Side-chain changes in a helical minibinder against a DUF4242 domain

The site on this DUF4242 domain-containing protein from Desulfobulbaceae posed a mixed chemical problem: aromatic and aliphatic side chains lay among exposed backbone groups and charged, mostly acidic, residues. An 84-residue minibinder had to cover the nonpolar surface while accommodating its polar neighbors. All structures and binding outcomes described here were computed, and none was measured.

Target sequence: MAEEKIRFLPYEQAAELVAAIQEEEDIDNPDRHILTVYNHEDRAICWFDFDEVMHDAGITGMSEASRQTVTDYVLHRIPDWVQGK

Starting binder sequence: GEEEKEEVVEEIKELMAYLEEEIEEFRERGDEEAVKLFAFMIKQLEFMVRFIRKGRASEEQLEMIEEMLAYYRGIFERAIEKLQ

Each design was made from, and compared with, the best one so far, called the incumbent. Target residues are labeled as such, and all others belong to the binder.

Design 1. F51W and Y72W enlarged two aromatic residues. F51, in helix 2, had rested against target T36, Y38, A44 and W47, and Y72, in helix 3, against target I6. Predicted affinity declined sharply from that of the incumbent. W51 kept the same partners and W72 added target W81, but Q44 lost its packing against target W47. The larger rings may have disturbed the fit nearby, although neither was tested alone.

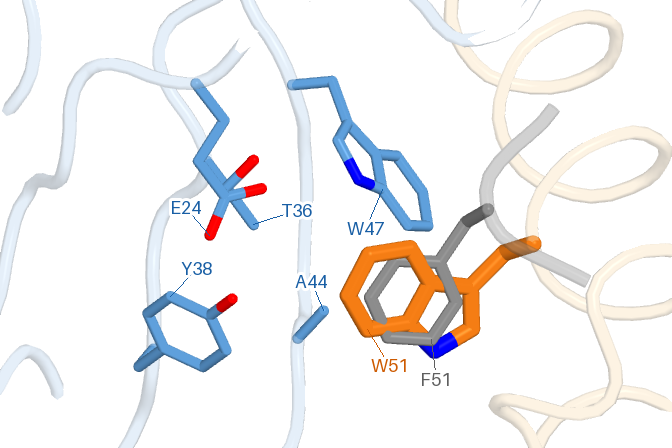
F51W near target T36, Y38, A44 and W47, with the old side chain gray, the new one orange and target residues blue, as in all close-ups. Dashes in these pictures mark polar contacts in a single prediction; the text follows the consensus of the predictions, so the two can differ.

Design 2. M68R and Y71I altered helix 3. M68 had contacted target I45, W47 and W81, while Y71 had lain against target P79 and W81 and hydrogen-bonded to target D80. When these changes were introduced, predicted binding was greatly weakened. R68 turned to the backbone of target W81 and V82, and I71 touched target W81 and G84. A charged group was probably a poor cover for this hydrophobic patch, though losing the tyrosine could also have mattered.

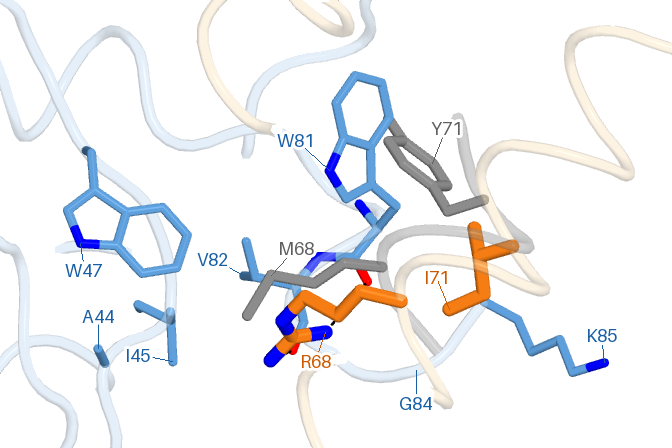
M68R and Y71I with target I45, W47, W81, V82 and G84.

Design 3. F47M and E60I were combined. F47, in helix 2, had covered target I34, W47, F48 and D49, and E60, in helix 3, had touched target R43. The predicted consequence was weakened binding. I60 stayed against target R43, but M47 no longer reached target D49. A flexible chain may have filled this broad surface less well than a ring, although the two effects were not separated.

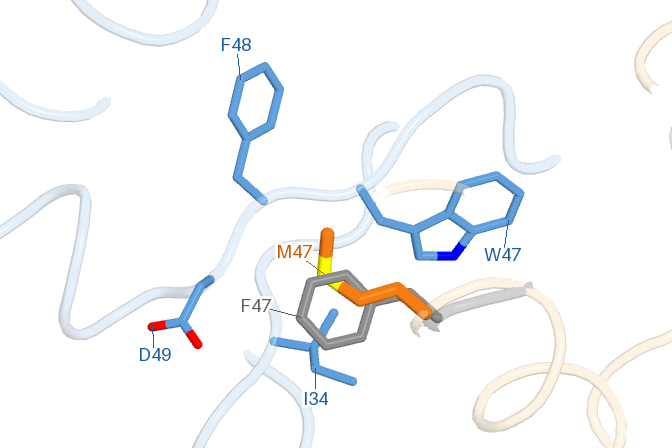
F47M with target I34, W47, F48 and D49.

Design 4. A70E added a charge at a helix 3 position with no persistent target contact. Placed in the incumbent, it left modelled binding about where it was. The glutamate found no partner either, which probably explained the tolerance.

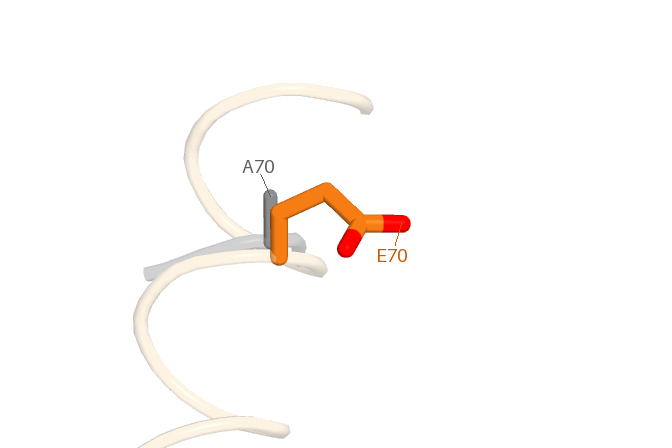
A70E, with no target residue close enough to be drawn.

Design 5. S58Y replaced a loop serine that had no stable contact with the target. Predicted affinity showed no real departure from the incumbent. The tyrosine only grazed target D42, apparently burying too little surface to matter.

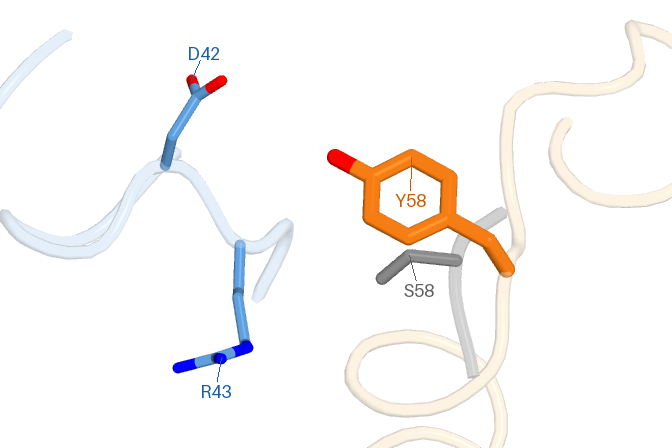
S58Y near target D42 and R43.

Design 6. L37H and Q61L were made together. L37, in helix 2, had leaned on target I6, while Q61, in helix 3, had contacted target R43 and A44 and hydrogen-bonded to the latter's backbone. With both introduced, binding was predicted to weaken. H37 touched target K5 and I6 and bonded to the backbone of target I6, whereas L61 merely brushed its former partners. Leucine cannot replace the glutamine's hydrogen bond, a plausible but unisolated cause.

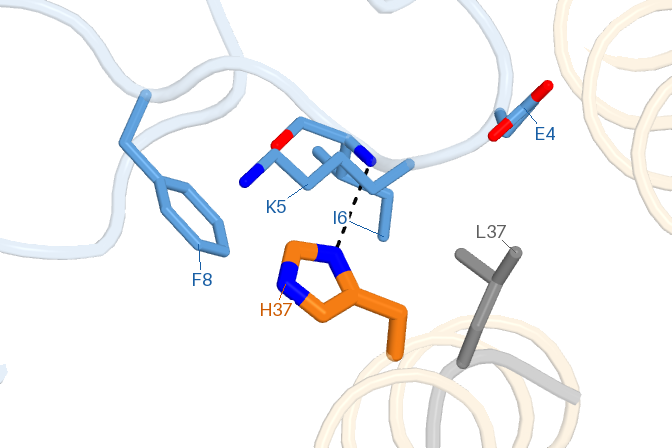
L37H with target E4, K5, I6 and F8.

Design 7. F40W and R50E changed helix 2. F40 had sat against target I6 and P79, and R50 had touched target I27 and formed salt bridges with target D26 and D28. The computed consequence was preserved binding. W40 kept the same neighbors. E50 brought negative charge near both aspartates, but it hydrogen-bonded to the backbone of target I27, and R53 took up a salt bridge with target D28. These adjustments may have offset the repulsion.

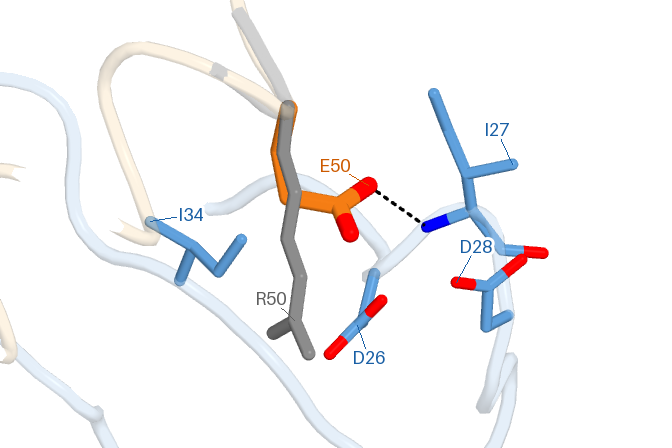
R50E with target D26, I27, D28 and I34.

Design 8. K82N shortened a residue near the end of helix 3 that had lain against target E4. This left predicted binding essentially where it was. The asparagine scarcely reached the glutamate, suggesting that this peripheral contact contributed little.

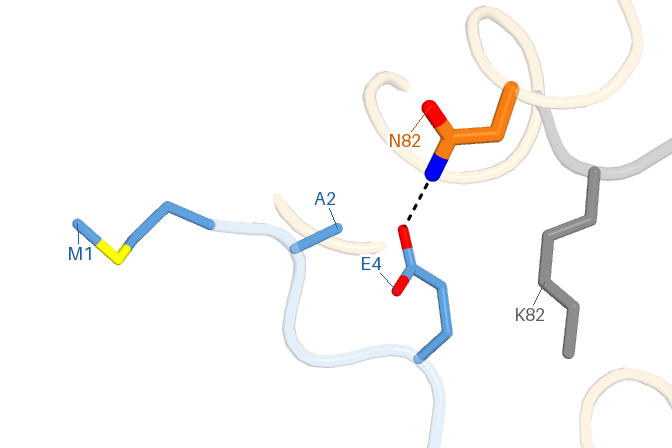
K82N near target M1, A2 and E4.

Design 9. F51N and Y71L removed two rings, one from target T36, Y38, A44 and W47, the other from target P79, D80 and W81. Predicted affinity fell far below that of the incumbent. No reliable bound arrangement emerged, so new contacts could not be assigned. Lost aromatic coverage was a likely cause, but its division between the two positions remained unknown.

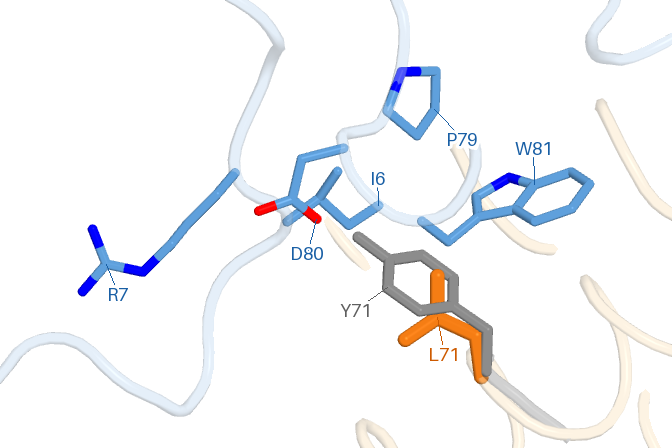
Y71L, laid onto the earlier design's pose, with target I6, P79, D80 and W81.

Design 10. D31A removed a charge from a loop without lasting target contacts, and F47Y added a hydroxyl to the ring covering target I34, W47, F48 and D49. When they were introduced, predicted binding improved, and this design became the incumbent. Y47 retained those contacts and hydrogen-bonded to target D49. A31 touched no target residue, but nearby A34 gained a backbone-to-backbone hydrogen bond with target E4. Either the hydroxyl or a subtle adjustment around the loop could have been responsible.

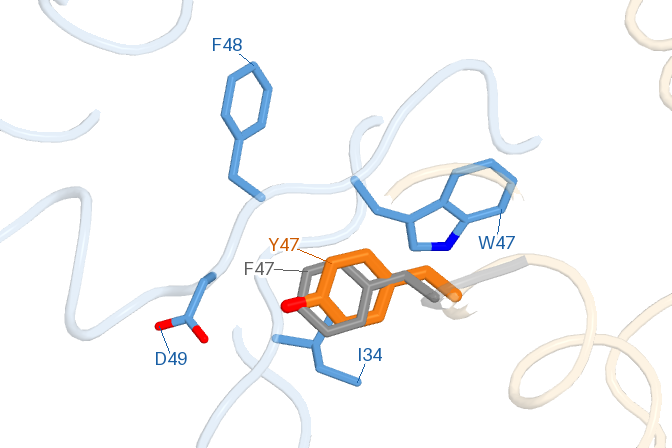
F47Y with target I34, W47, F48 and D49.

Design 11. Q61K replaced the glutamine that touched target R43 and bonded to the backbone of target A44. The predicted consequence was weaker binding. K61 gave up both partners for a salt bridge with target D42, and F51 lost contact with target Y38. Together with design 6, this suggested that the glutamine's backbone bond helped seat the helix in a way that an exposed ion pair could not.

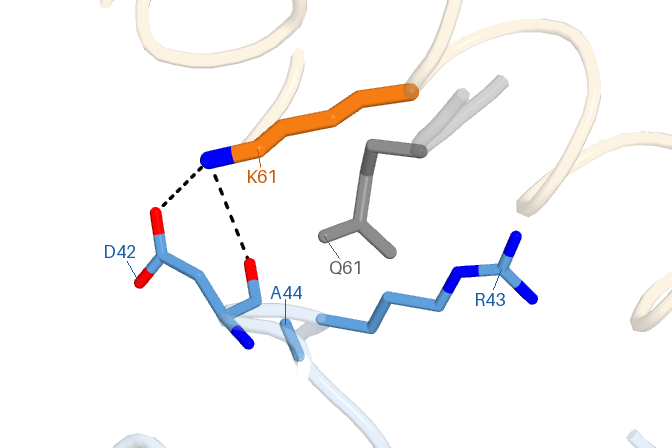
Q61K with target D42, R43 and A44.

Design 12. M68F replaced a methionine that, in the incumbent, contacted only target I45. It shifted modelled binding favorably and was carried forward. F68 kept target I45 and also reached target W81, V82 and K85. The broad, rigid ring probably filled this largely nonpolar patch more completely than methionine had.

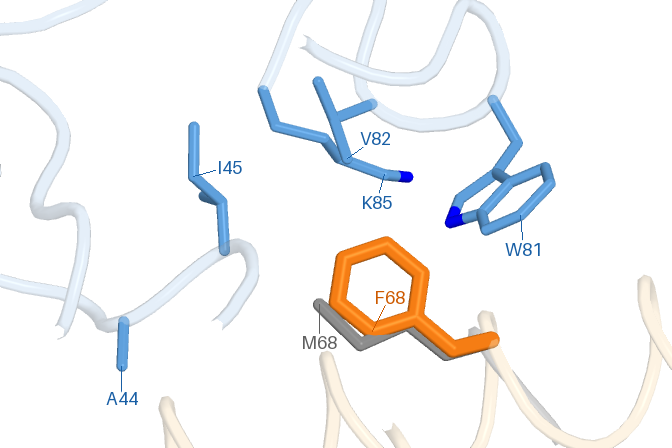
M68F with target I45, W81, V82 and K85.

Design 13. Q44Y and F68V were combined. Q44, in helix 2, had touched target C46 and hydrogen-bonded to the backbone of target W47, while F68 had spanned target I45, W81, V82 and K85. Predicted affinity declined steeply, and no bound pose could be assigned with confidence. Tyrosine may have been unable to reproduce the backbone bond, and valine may have left a void; either could have sufficed.

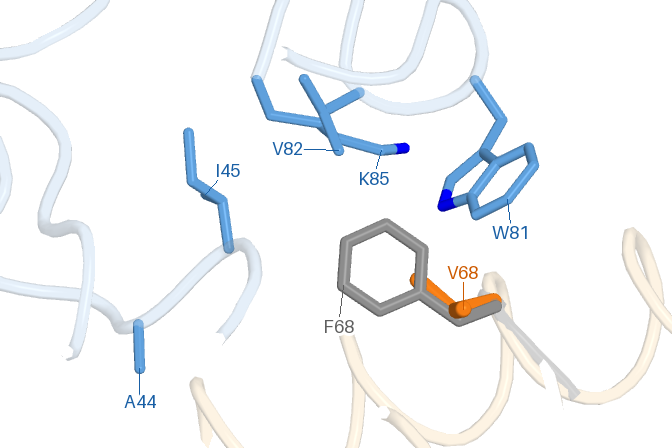
F68V, laid onto the earlier design's pose, with target I45, W81, V82 and K85.

Design 14. L37W enlarged a leucine that by then nestled among target E4, K5, I6 and W81. With this change alone, predicted binding was much weakened. W37 touched target K5, I6 and F8 but lost target E4 and W81, and the backbone bond from A34 to target E4 disappeared. The indole was probably too bulky for the leucine's space and displaced the target's N-terminal segment.

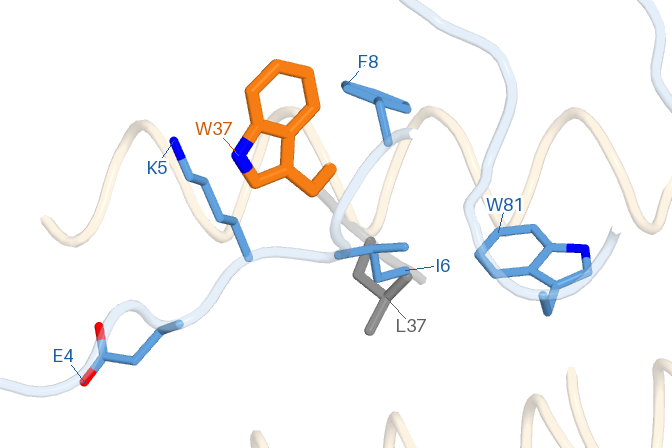
L37W with target E4, K5, I6, F8 and W81.

Design 15. Y47F removed the hydroxyl from the ring over target I34, W47, F48 and D49, and E60M replaced the glutamate beside target R43. The computed consequence was preserved binding. Both new residues kept the same neighbors. Unless the changes cancelled, the ring mattered more than its hydroxyl, which cautioned against crediting F47Y alone for design 10.

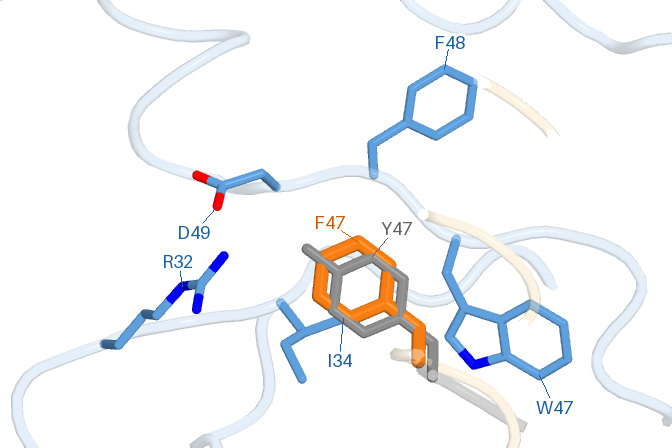
Y47F with target I34, W47, F48 and D49.

Design 16. R56K exchanged a loop arginine that had only brushed target E24 and Y38. This left predicted binding about where it was. K56 formed a salt bridge with target E24 and a hydrogen bond to target Y38. Such bonds at the rim may barely have repaid the cost of displacing water.

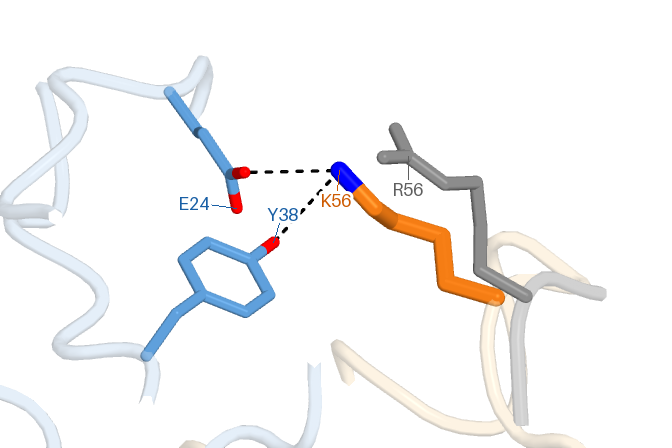
R56K with target E24 and Y38.

Design 17. L37F and F68I exchanged aliphatic and aromatic character. L37 had contacted target E4, K5, I6 and W81, and F68 had covered target I45, W81, V82 and K85. Predicted affinity declined from the incumbent. F37 lost target W81, I68 retained only that residue, and Y72 lost its hydrogen bond to it. Both substitutions plausibly loosened the fit around the tryptophan, but their shares were unresolved.

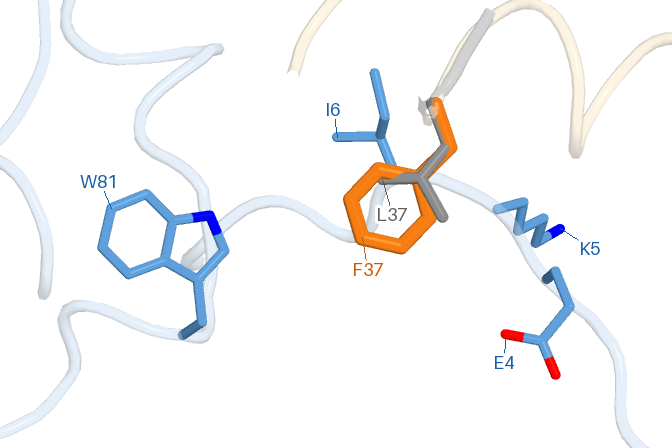
L37F with target E4, K5, I6 and W81.

Design 18. A79P replaced a helix 3 alanine that had lain against target E4. When it was introduced, predicted binding was greatly weakened. The proline made no lasting target contact and the pose shifted: L37 moved toward target A2, E3 and F8, and A34 lost its backbone bond to target E4. Proline lacks the amide hydrogen needed for helical bonding and probably distorted the helix.

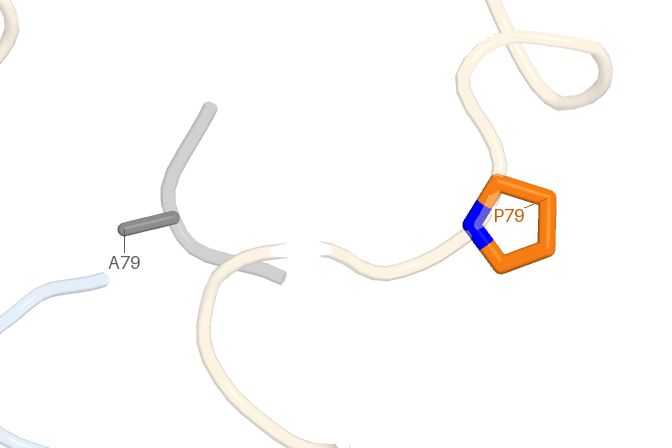
A79P, with the old binder laid onto the new pose and no target residue close enough to be drawn.

The best overall was design 12, carrying D31A, F47Y and M68F. Its predicted binding was far better than that of the starting design, and its interface was modelled with confidence.

Final binder sequence: GEEEKEEVVEEIKELMAYLEEEIEEFRERGAEEAVKLFAFMIKQLEYMVRFIRKGRASEEQLEMIEEFLAYYRGIFERAIEKLQ

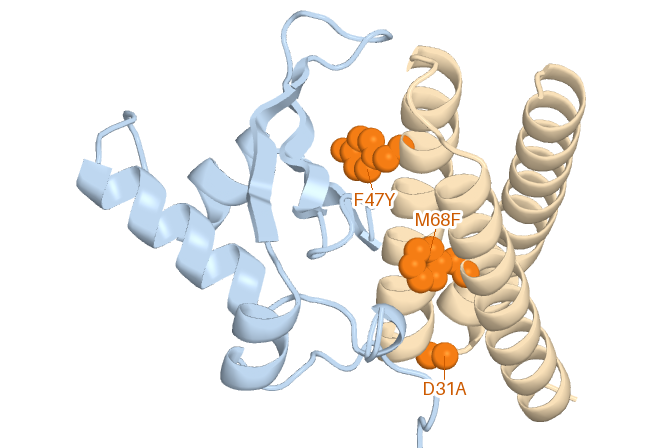
The final complex, with the target pale blue, the binder pale orange and side chains that differ from the start as orange spheres.

The predictions favored a closely fitted nonpolar interface carried by helices 2 and 3. The clearest preferences were phenylalanine at 68, against target I45, W81 and V82, and leucine at 37, beside target I6 and W81. They also favored phenylalanine or tyrosine at 47 and retention of F51 and Y71, although this evidence came from paired changes. Glutamine at 61 suited the exposed backbone of target A44; Q44 played a similar part at target W47 but was never changed alone. Peripheral positions 56, 58, 70 and 82 tolerated substitution without predicted gain. The models argued against tryptophan at 37, proline at 79 and trading the backbone bond at 61 for a salt bridge and, less directly, against extra bulk at 51 or 72 and small or charged side chains at 68.